Tuning a minibinder against the dehydratase FabZ

The surface this binder covered on bacterial 3-hydroxyacyl-ACP dehydratase FabZ consisted of an exposed strand edge, a largely hydrophobic patch beside it, and the surrounding loops and helices. Every structure and binding effect described here came from computation, not measurement.

The target sequence: MLFSARVRYLLLDRITRLEPPRLATGVKCVSLSDDTFADHFPGHPVMPGALVIEALAQLGGVLLEASRRAEGQEDVHALLTMIDRARFRRIVRPGDKLELEAEVILAREEGGQVRGKAQVDGEVVATAELGFAFTRVTNPKVLARRREVLDVWLTGAAEEP

The 63-residue starting binder: NKDEEKRQVYRFKFDDGDRIVIRVVKKDDEINIRIDQDFKDYDLEVIIKAYELVRKVLWKVFN

Modelled complex:
């Protein structure tokens, strides 16, 4: 049961571009059938801002990790350490397709920062700056799990610029 | 003063000394969060536990 429950917390449906060290894009399709809307709010289904931020954080973490893999560091995980200037401009509802973008604004050996933006139909619905610290992960189970998740997200991703 | 600042601290301490501290500052229409995760080992169970706690706090803060 723990394993299947954890799969529900993947807030990206796809990574559509992965261009380390600068940029990644992805999507999250918001479905009325998502369990979230049973509690938030009956009769007025609204995607929580927390889940939008989390989707951006998942994308930003993957981008920073991919940058380190391109430089030969396969065992790094980006831990979210900072959310700055988080702003929500429009409500997100079932039927919306969130188009997500993470752009690196700072990269260092110990961590990095991305600018995150979420849009629906070309209009910005949320922005934030997200900071991460790198940690080494040497446990084979953790590395294997991370690779499995990344493979799901990259299914169908564009390879060209 | 219209720039009223609200501060919240969420602390989670585990039996083995691992901990998460989340500091939230809300000011006007901006939210700023610092997440300090101090775990000895990042195995799968630890990562899942940490993720669930962070998610719970984010849910409270952004809703």
């Amino acid at each position: 049961m723990l394993f299947s429950a954890r799969v529900r917390y993947l807030l990206l449906d796809r990574i559509t571009r992965l261009e380390p060290p600068r940029l990644a894009t992805g999507v999250k399709c918001v479905s009325l059938s998502d369990d979230t809307f049973a509690d938030h709010f009956p009769g007025h289904p609204v995607m929580p801002g927390a889940l939008v931020i989390e989707a951006l954080a998942q994308l930003g973490g993957v981008l920073l990790e991919a940058s380190r893999r391109a430089e030969g560091q396969e065992d790094v995980h980006a831990l979210l350490t900072m959310i700055d200037r988080a702003r929500f401009r429009r409500i997100v509802r079932p039927g919306d397709k969130l188009e997500l973008e993470a752009e690196v604004i700072l990269a260092r050996e110990e961590g990095g920062q991305v600018r995150g933006k979420a849009q629906v139909d070309g209009e910005v619905v949320a922005t934030a700056e997200l900071g991460f610290a790198f940690t080494r992960v040497t446990n084979p189970k953790v590395l294997a799990r991370r690779r499995e998740v990344l493979d799901v997200w990259l299914t169908g991703a564009a390879e060209e610029p | 003063n219209k720039d009223e600042e609200k501060r919240q601290v969420y602390r989670f301490k585990f039996d083995d000394g691992d901990r998460i501290v989340i500091r939230v500052v809300k000011k006007d229409d901006e939210i700023n969060i610092r997440i300090d995760q101090d775990f000895k080992d990042y195995d799968l169970e630890v990562i899942i536990k940490a993720y669930e706690l962070v998610r719970k706090v984010l849910w409270k803060v952004f809703n």

1. Ile48Gln, were the binder to take it on, was predicted to leave binding about unchanged. In the binder's helix, Ile48 had rested against target Arg6, whereas glutamine only grazed target Phe3 and Ser4. The hydrophobic contact seemed dispensable, and the starting design remained the running best.

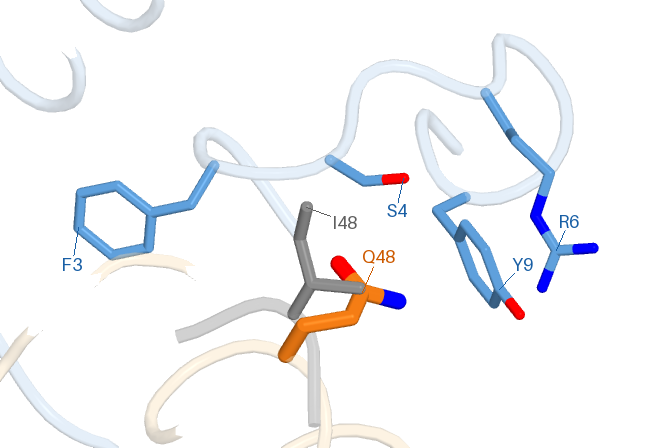
Ile48Gln, with the old side chain in gray, the new one in orange, and target Phe3, Ser4, Arg6 and Tyr9 in blue. Each close-up shows one of several predicted models, with close polar atoms joined by dashes; some don't hold up in repeat predictions, and the text doesn't count them.

2. In simulations of the complex, the Arg55Ile candidate bound about as favorably as the running best. Helix residue Arg55 had formed a salt bridge with target Glu54 and a hydrogen bond to the target's Tyr9 backbone; isoleucine simply leaned on Glu54. Those polar contacts may have barely repaid the cost of shedding water. The mutation was not kept.

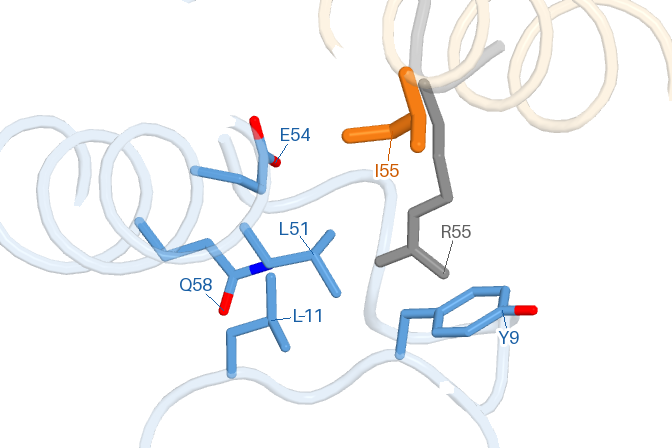
Arg55Ile near target Tyr9, Leu51 and Glu54.

3. Carrying Leu44Asp/Tyr51Glu, the binder was predicted to attach more firmly. Leu44 had only brushed target Val142, while aspartate sat against both it and Asn139. Further along the helix, Glu51 exchanged tyrosine's contacts with target Tyr9, Glu54 and Gln58 for a hydrogen bond to His77 and packing against Leu79. Carboxylates suit hydrogen-bond donors such as asparagine and histidine, but neither mutation was tested alone. The pair was carried forward.

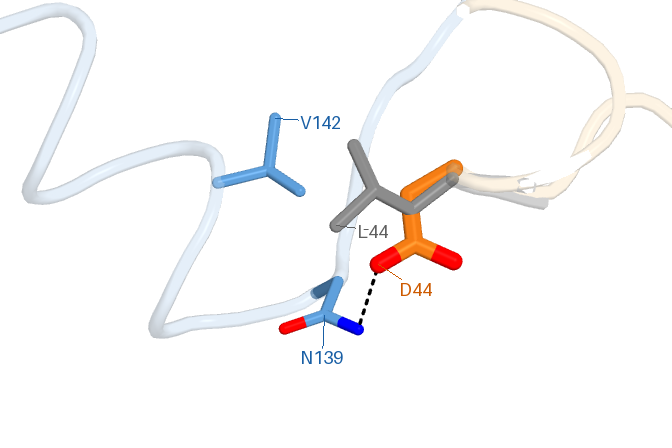
Leu44Asp beside target Asn139 and Val142, with the old binder laid onto the new pose.

4. Taken alone, Ile35Val looked likely in the model to bind less tightly than the running best. This residue, on the binder's third strand, kept its backbone pairing with target Thr81 but lost its packing against Leu80. Valine, one carbon shorter, probably lacked the reach.

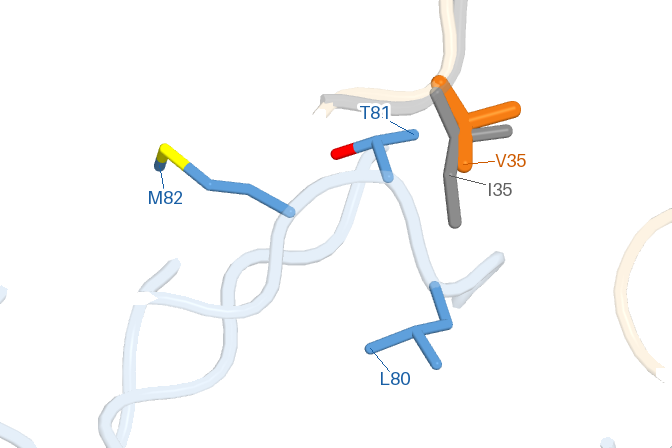
Ile35Val alongside target Leu80, Thr81 and Met82.

5. Had the binder taken on Ile31Lys/Ile33Phe, the predicted result would have been a large loss of binding. Both isoleucines had paired with the target strand, Ile31 with its Arg85 and Ala86, and Ile33 with its Ile83. The candidate could not be placed reliably on FabZ. Positive charge near target arginines or an oversized ring could have been responsible, but the two were not separated.

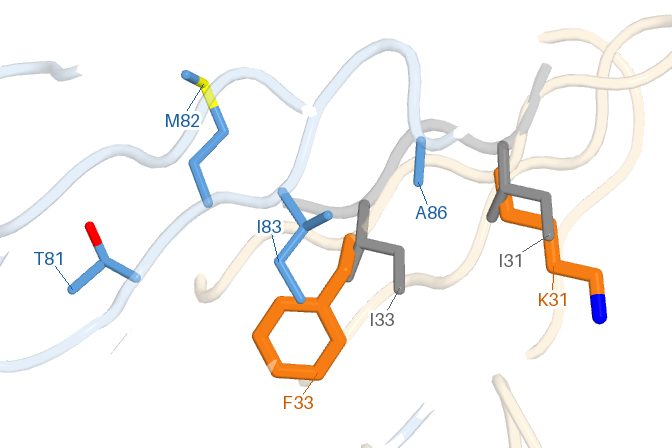
Ile31Lys/Ile33Phe with target Thr81, Met82, Ile83 and Ala86.

6. In complex with the target, Ile47Val/Phe62Arg was predicted to bind less favorably than the running best. Phe62, just past the binder's helix, had nestled among target Gly49, Ala50, Ile53, Ile83, Ala86 and Phe88; arginine touched only Pro48. Binder position 47 also lost target Thr135, and the binder shifted. A charge plausibly suited that greasy pocket poorly, though either mutation could have contributed.

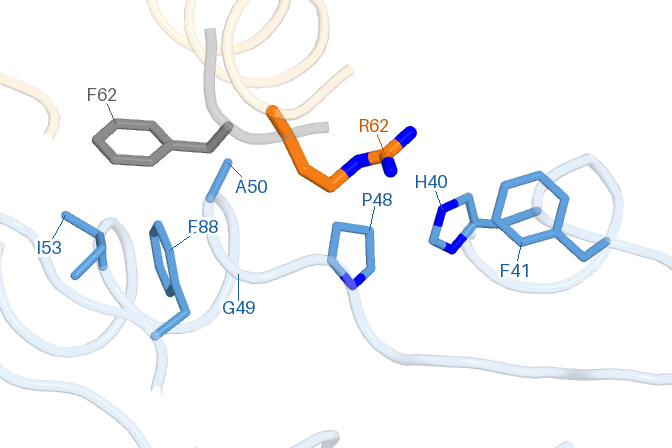
Phe62Arg among target Pro48, Gly49, Ala50, Ile53 and Phe88.

7. With Tyr42Phe, the binder was expected to hold on with roughly equal firmness. Either ring at this loop position lay against target Leu79, suggesting that the hydroxyl added little. Tyrosine stayed.

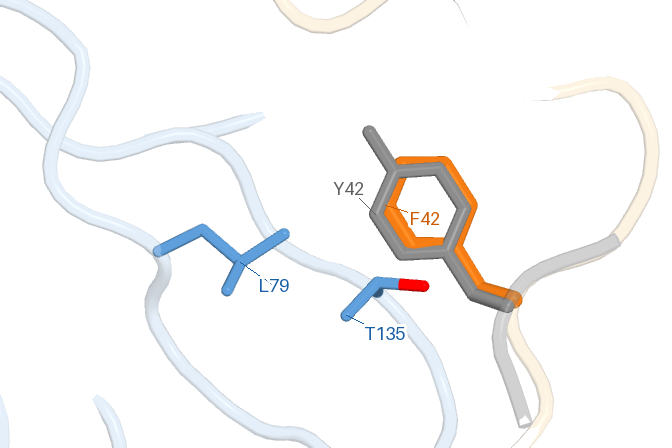
Tyr42Phe next to target Leu79 and Thr135.

8. On its own, Ile48Glu was computed to bind more tightly than the running best. Ile48 by now had no steady partner, whereas glutamate hydrogen-bonded to target Ser4 and formed a salt bridge with Arg6. Since neutral glutamine had made no difference, albeit in an earlier background, the charge probably mattered. This candidate became the running best.

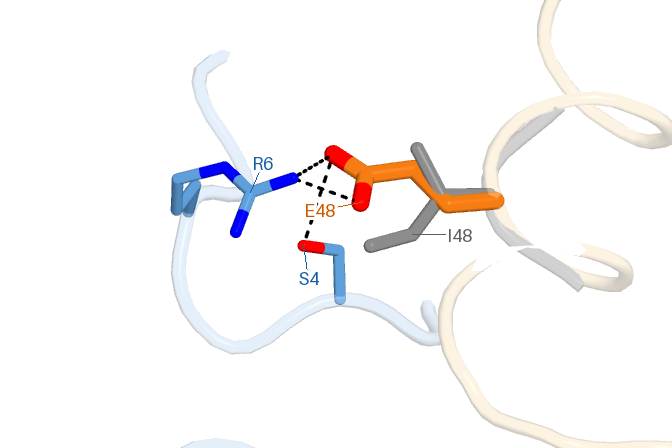
Ile48Glu with target Ser4 and Arg6.

9. Adopting Ile47Leu/Trp59Phe would, by prediction, have weakened binding. Ile47 had been packing against target Phe3, but leucine only skimmed His77, Leu79 and Val142. Late in the helix, Phe59 retained tryptophan's contacts with target His40, Pro48 and Leu51 while trading Thr36 for Ala50. This candidate alone could not apportion the loss.

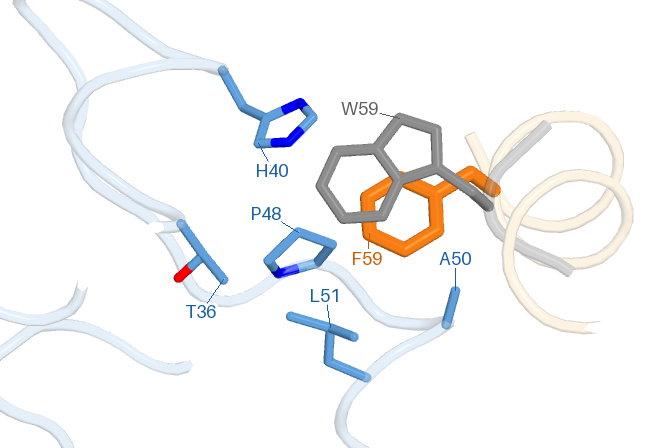
Trp59Phe among target Thr36, His40, Pro48, Ala50 and Leu51.

10. In the simulated complex, Ile47Leu by itself was computed to bind far less favorably than the running best. Leucine again left target Phe3, and binder Glu51 again lost its hydrogen bond to target His77. The two side chains are isomers, so branching appeared to matter here. Trp59Phe was therefore not needed to explain the previous loss.

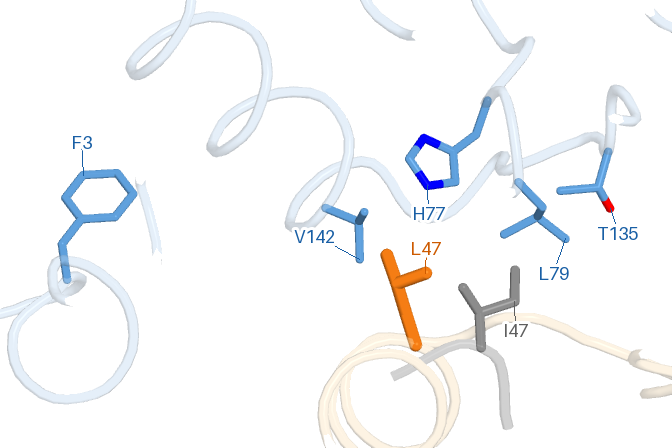
Ile47Leu with target Phe3, His77, Leu79 and Val142.

11. Bearing Tyr42Met/Val54Ile, the binder was predicted to attach much less firmly. Tyr42 had packed against target Leu79 and Thr135, which flexible methionine scarcely reached. In the helix, Val54 had touched target Met1, while isoleucine found no lasting contact. Either loss might have been costly.

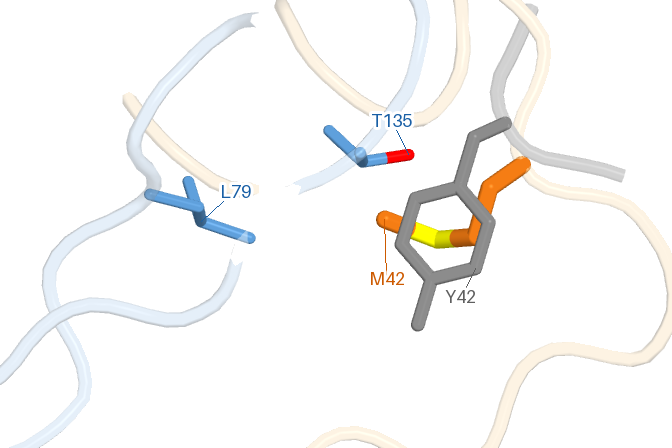
Tyr42Met beside target Leu79 and Thr135.

12. Taken alone, Glu48His was expected to bind less tightly than the running best. Histidine settled against target Tyr9, giving up the hydrogen bond to Ser4 and the salt bridge with Arg6. That again suggested a preference for an acid at this helix position.

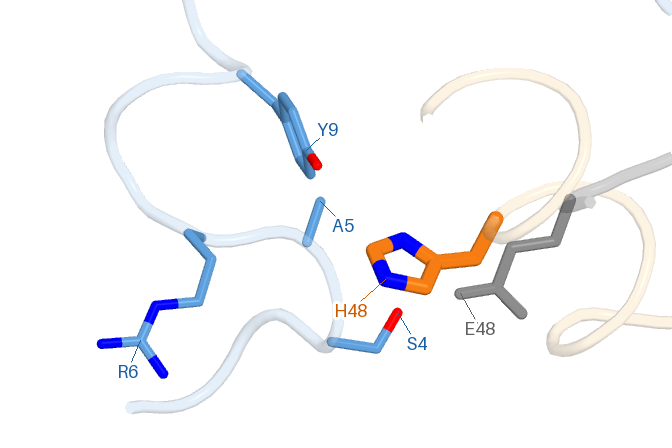
Glu48His near target Ser4, Arg6 and Tyr9.

13. Had the binder acquired Ile31Thr, the model indicated, binding would have improved. Threonine kept the backbone hydrogen bonds to target Arg85 and Ala86. Elsewhere, binder Phe62 gained a backbone hydrogen bond with target Gly49 and lost contact with Ile83. Threonine is a good strand former and more polar than isoleucine, but the unchanged local contacts did not explain the gain. The mutation was carried forward.

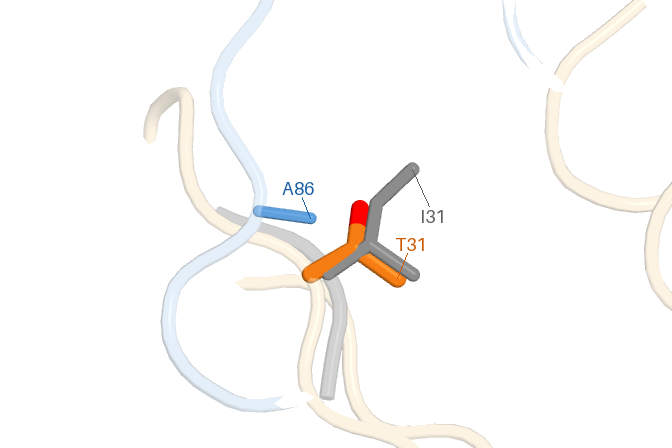
Ile31Thr next to target Ala86.

14. In simulations, Asn1Asp/Val21Thr bound about as favorably as the running best and was not retained. Neither position, at the binder's N-terminus and in its second strand, engaged the target before or after. Binder Gln37 lost its hydrogen bond to the target's Leu80 backbone without evident cost.

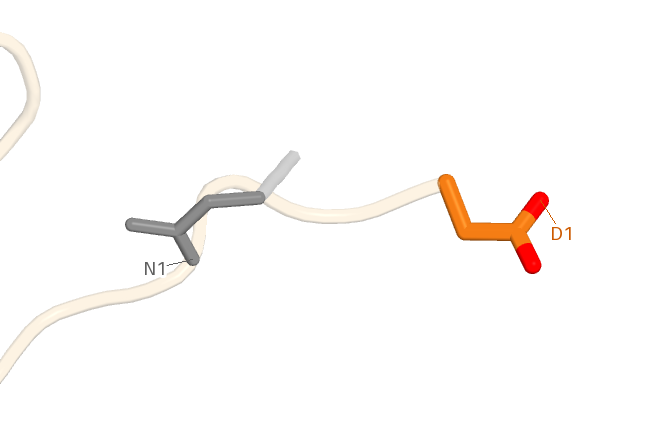
Asn1Asp, with the old binder laid onto the new pose and no target residue close enough to draw.

15. Carrying Asp28Gly/Ile47Leu, the binder was modelled as attaching far less firmly. Loop position 28 had no steady target contact in either form. Leu47 moved from target Phe3 to Leu79, and binder Glu51 came away from target Met1. This resembled Ile47Leu alone, although glycine's flexibility might also have played a part.

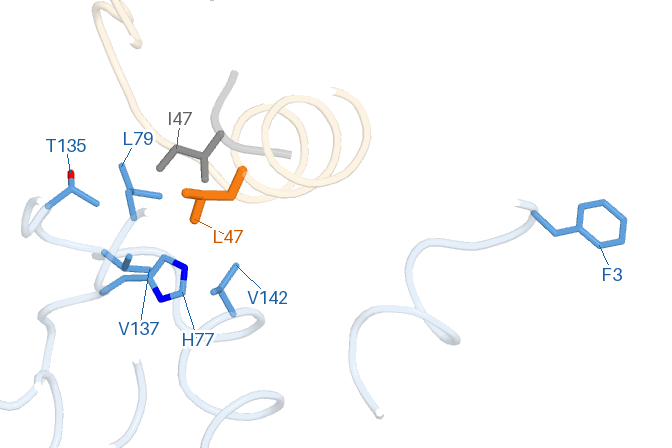
Ile47Leu among target Phe3, Leu79, Thr135 and Val137.

16. As a pair, Ile47Leu/Lys60Ile was computed to bind less tightly than the running best. Helix position 60 had no stable partner either way. This time leucine reached target Phe3 as well as Leu79 and Thr135, while binder Phe62 lost its backbone bond to target Gly49. Merely touching Phe3 was apparently not enough to replace isoleucine.

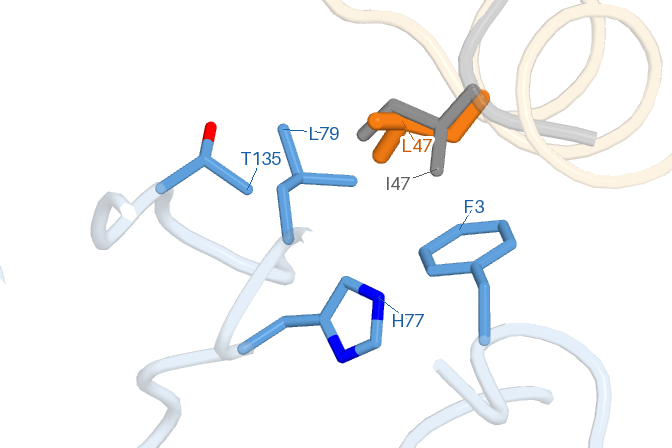
Ile47Leu near target Phe3, His77, Leu79 and Thr135.

17. Taking on Val61Ala would have brought a predicted loss of binding. Neither residue made steady contact with FabZ, yet binder Gln37 and Phe62 lost their hydrogen bonds to the target backbone. Valine may have supported the end of the helix from within the binder, though the contacts offered no direct explanation.

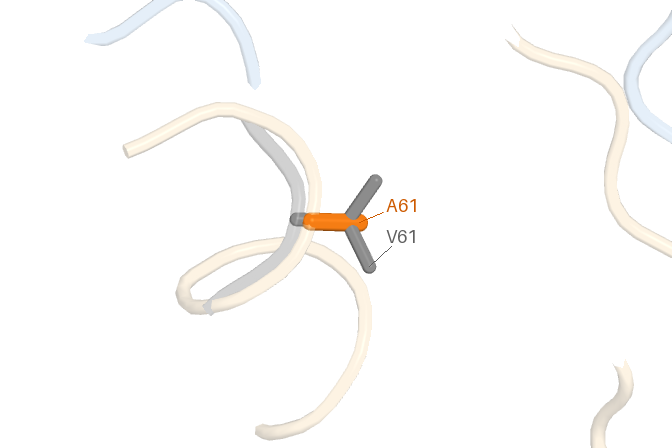
Val61Ala, with no target residue near enough to be shown.

18. Simulated against FabZ, the Val54Ile candidate was predicted to bind far less favorably than the running best. Its contact with target Met1 disappeared, binder Glu51 lost target Met1 and His77, and binder Asp44 lost its hydrogen bond to target Asn139. One extra carbon seemingly disturbed the seating of the helix, which could also have accounted for candidate 11.

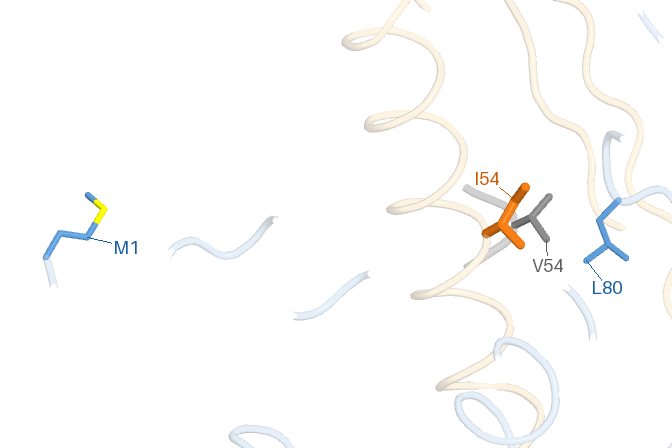
Val54Ile with target Met1 and Leu80.

19. With Asp36Thr, the binder was expected to hold on much less firmly. This third-strand position had no steady target contact before or after, but binder Gln37 and Asp44 lost hydrogen bonds to the target, and Glu51 left target Met1. The effect was presumably indirect, and its cause remained unclear.

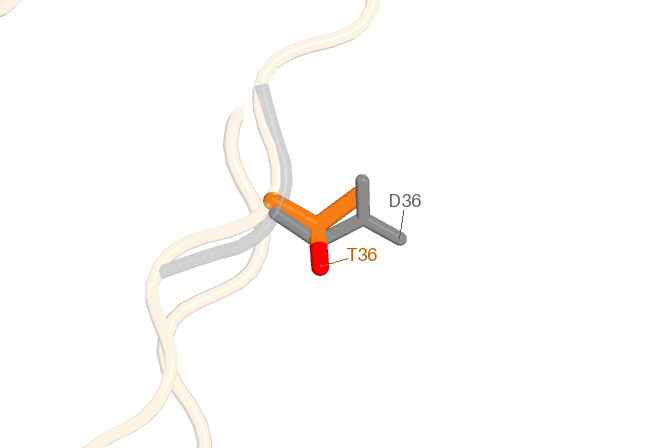
Asp36Thr, with no target residue within drawing range.

The best design overall was candidate 13, which carried Ile31Thr/Leu44Asp/Ile48Glu/Tyr51Glu. It had a confidently modelled interface and was predicted to bind far better than the start.

Its sequence: NKDEEKRQVYRFKFDDGDRIVIRVVKKDDETNIRIDQDFKDYDDEVIEKAEELVRKVLWKVFN

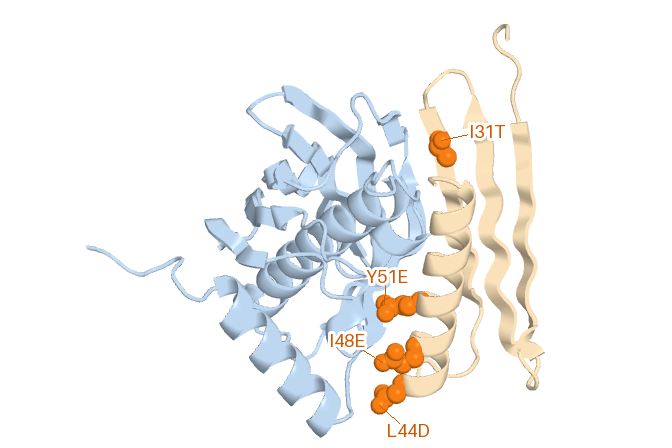
The whole final complex, with the target in pale blue, the binder in pale orange, and side chains that differ from the start as orange spheres.

The predictions favored a binder that paired a strand with the target's Thr81 to Ala86 edge, using threonine at binder position 31 and isoleucines at 33 and 35. Aromatic residues covered the hydrophobic patches: either tyrosine or phenylalanine at 42 against target Leu79, Trp59 over target Pro48 and Leu51, and Phe62 in the pocket by target Ile53 and Phe88.

Along the helix, they favored acids at 44 and 51, tested only together, facing target Asn139 and His77. They also favored glutamate at 48 near target Ser4, although its salt bridge with Arg6 was absent from the final model. Between these acids, binder Ile47 and Val54 fitted against target Phe3 and Met1.

The predictions argued against even conservative swaps such as Ile47Leu, Val54Ile and Ile35Val, against histidine at 48, and against the pairs that put positive charge at 31 or 62. They also favored keeping binder Asp36 and Val61, which mattered despite having no steady contact with FabZ.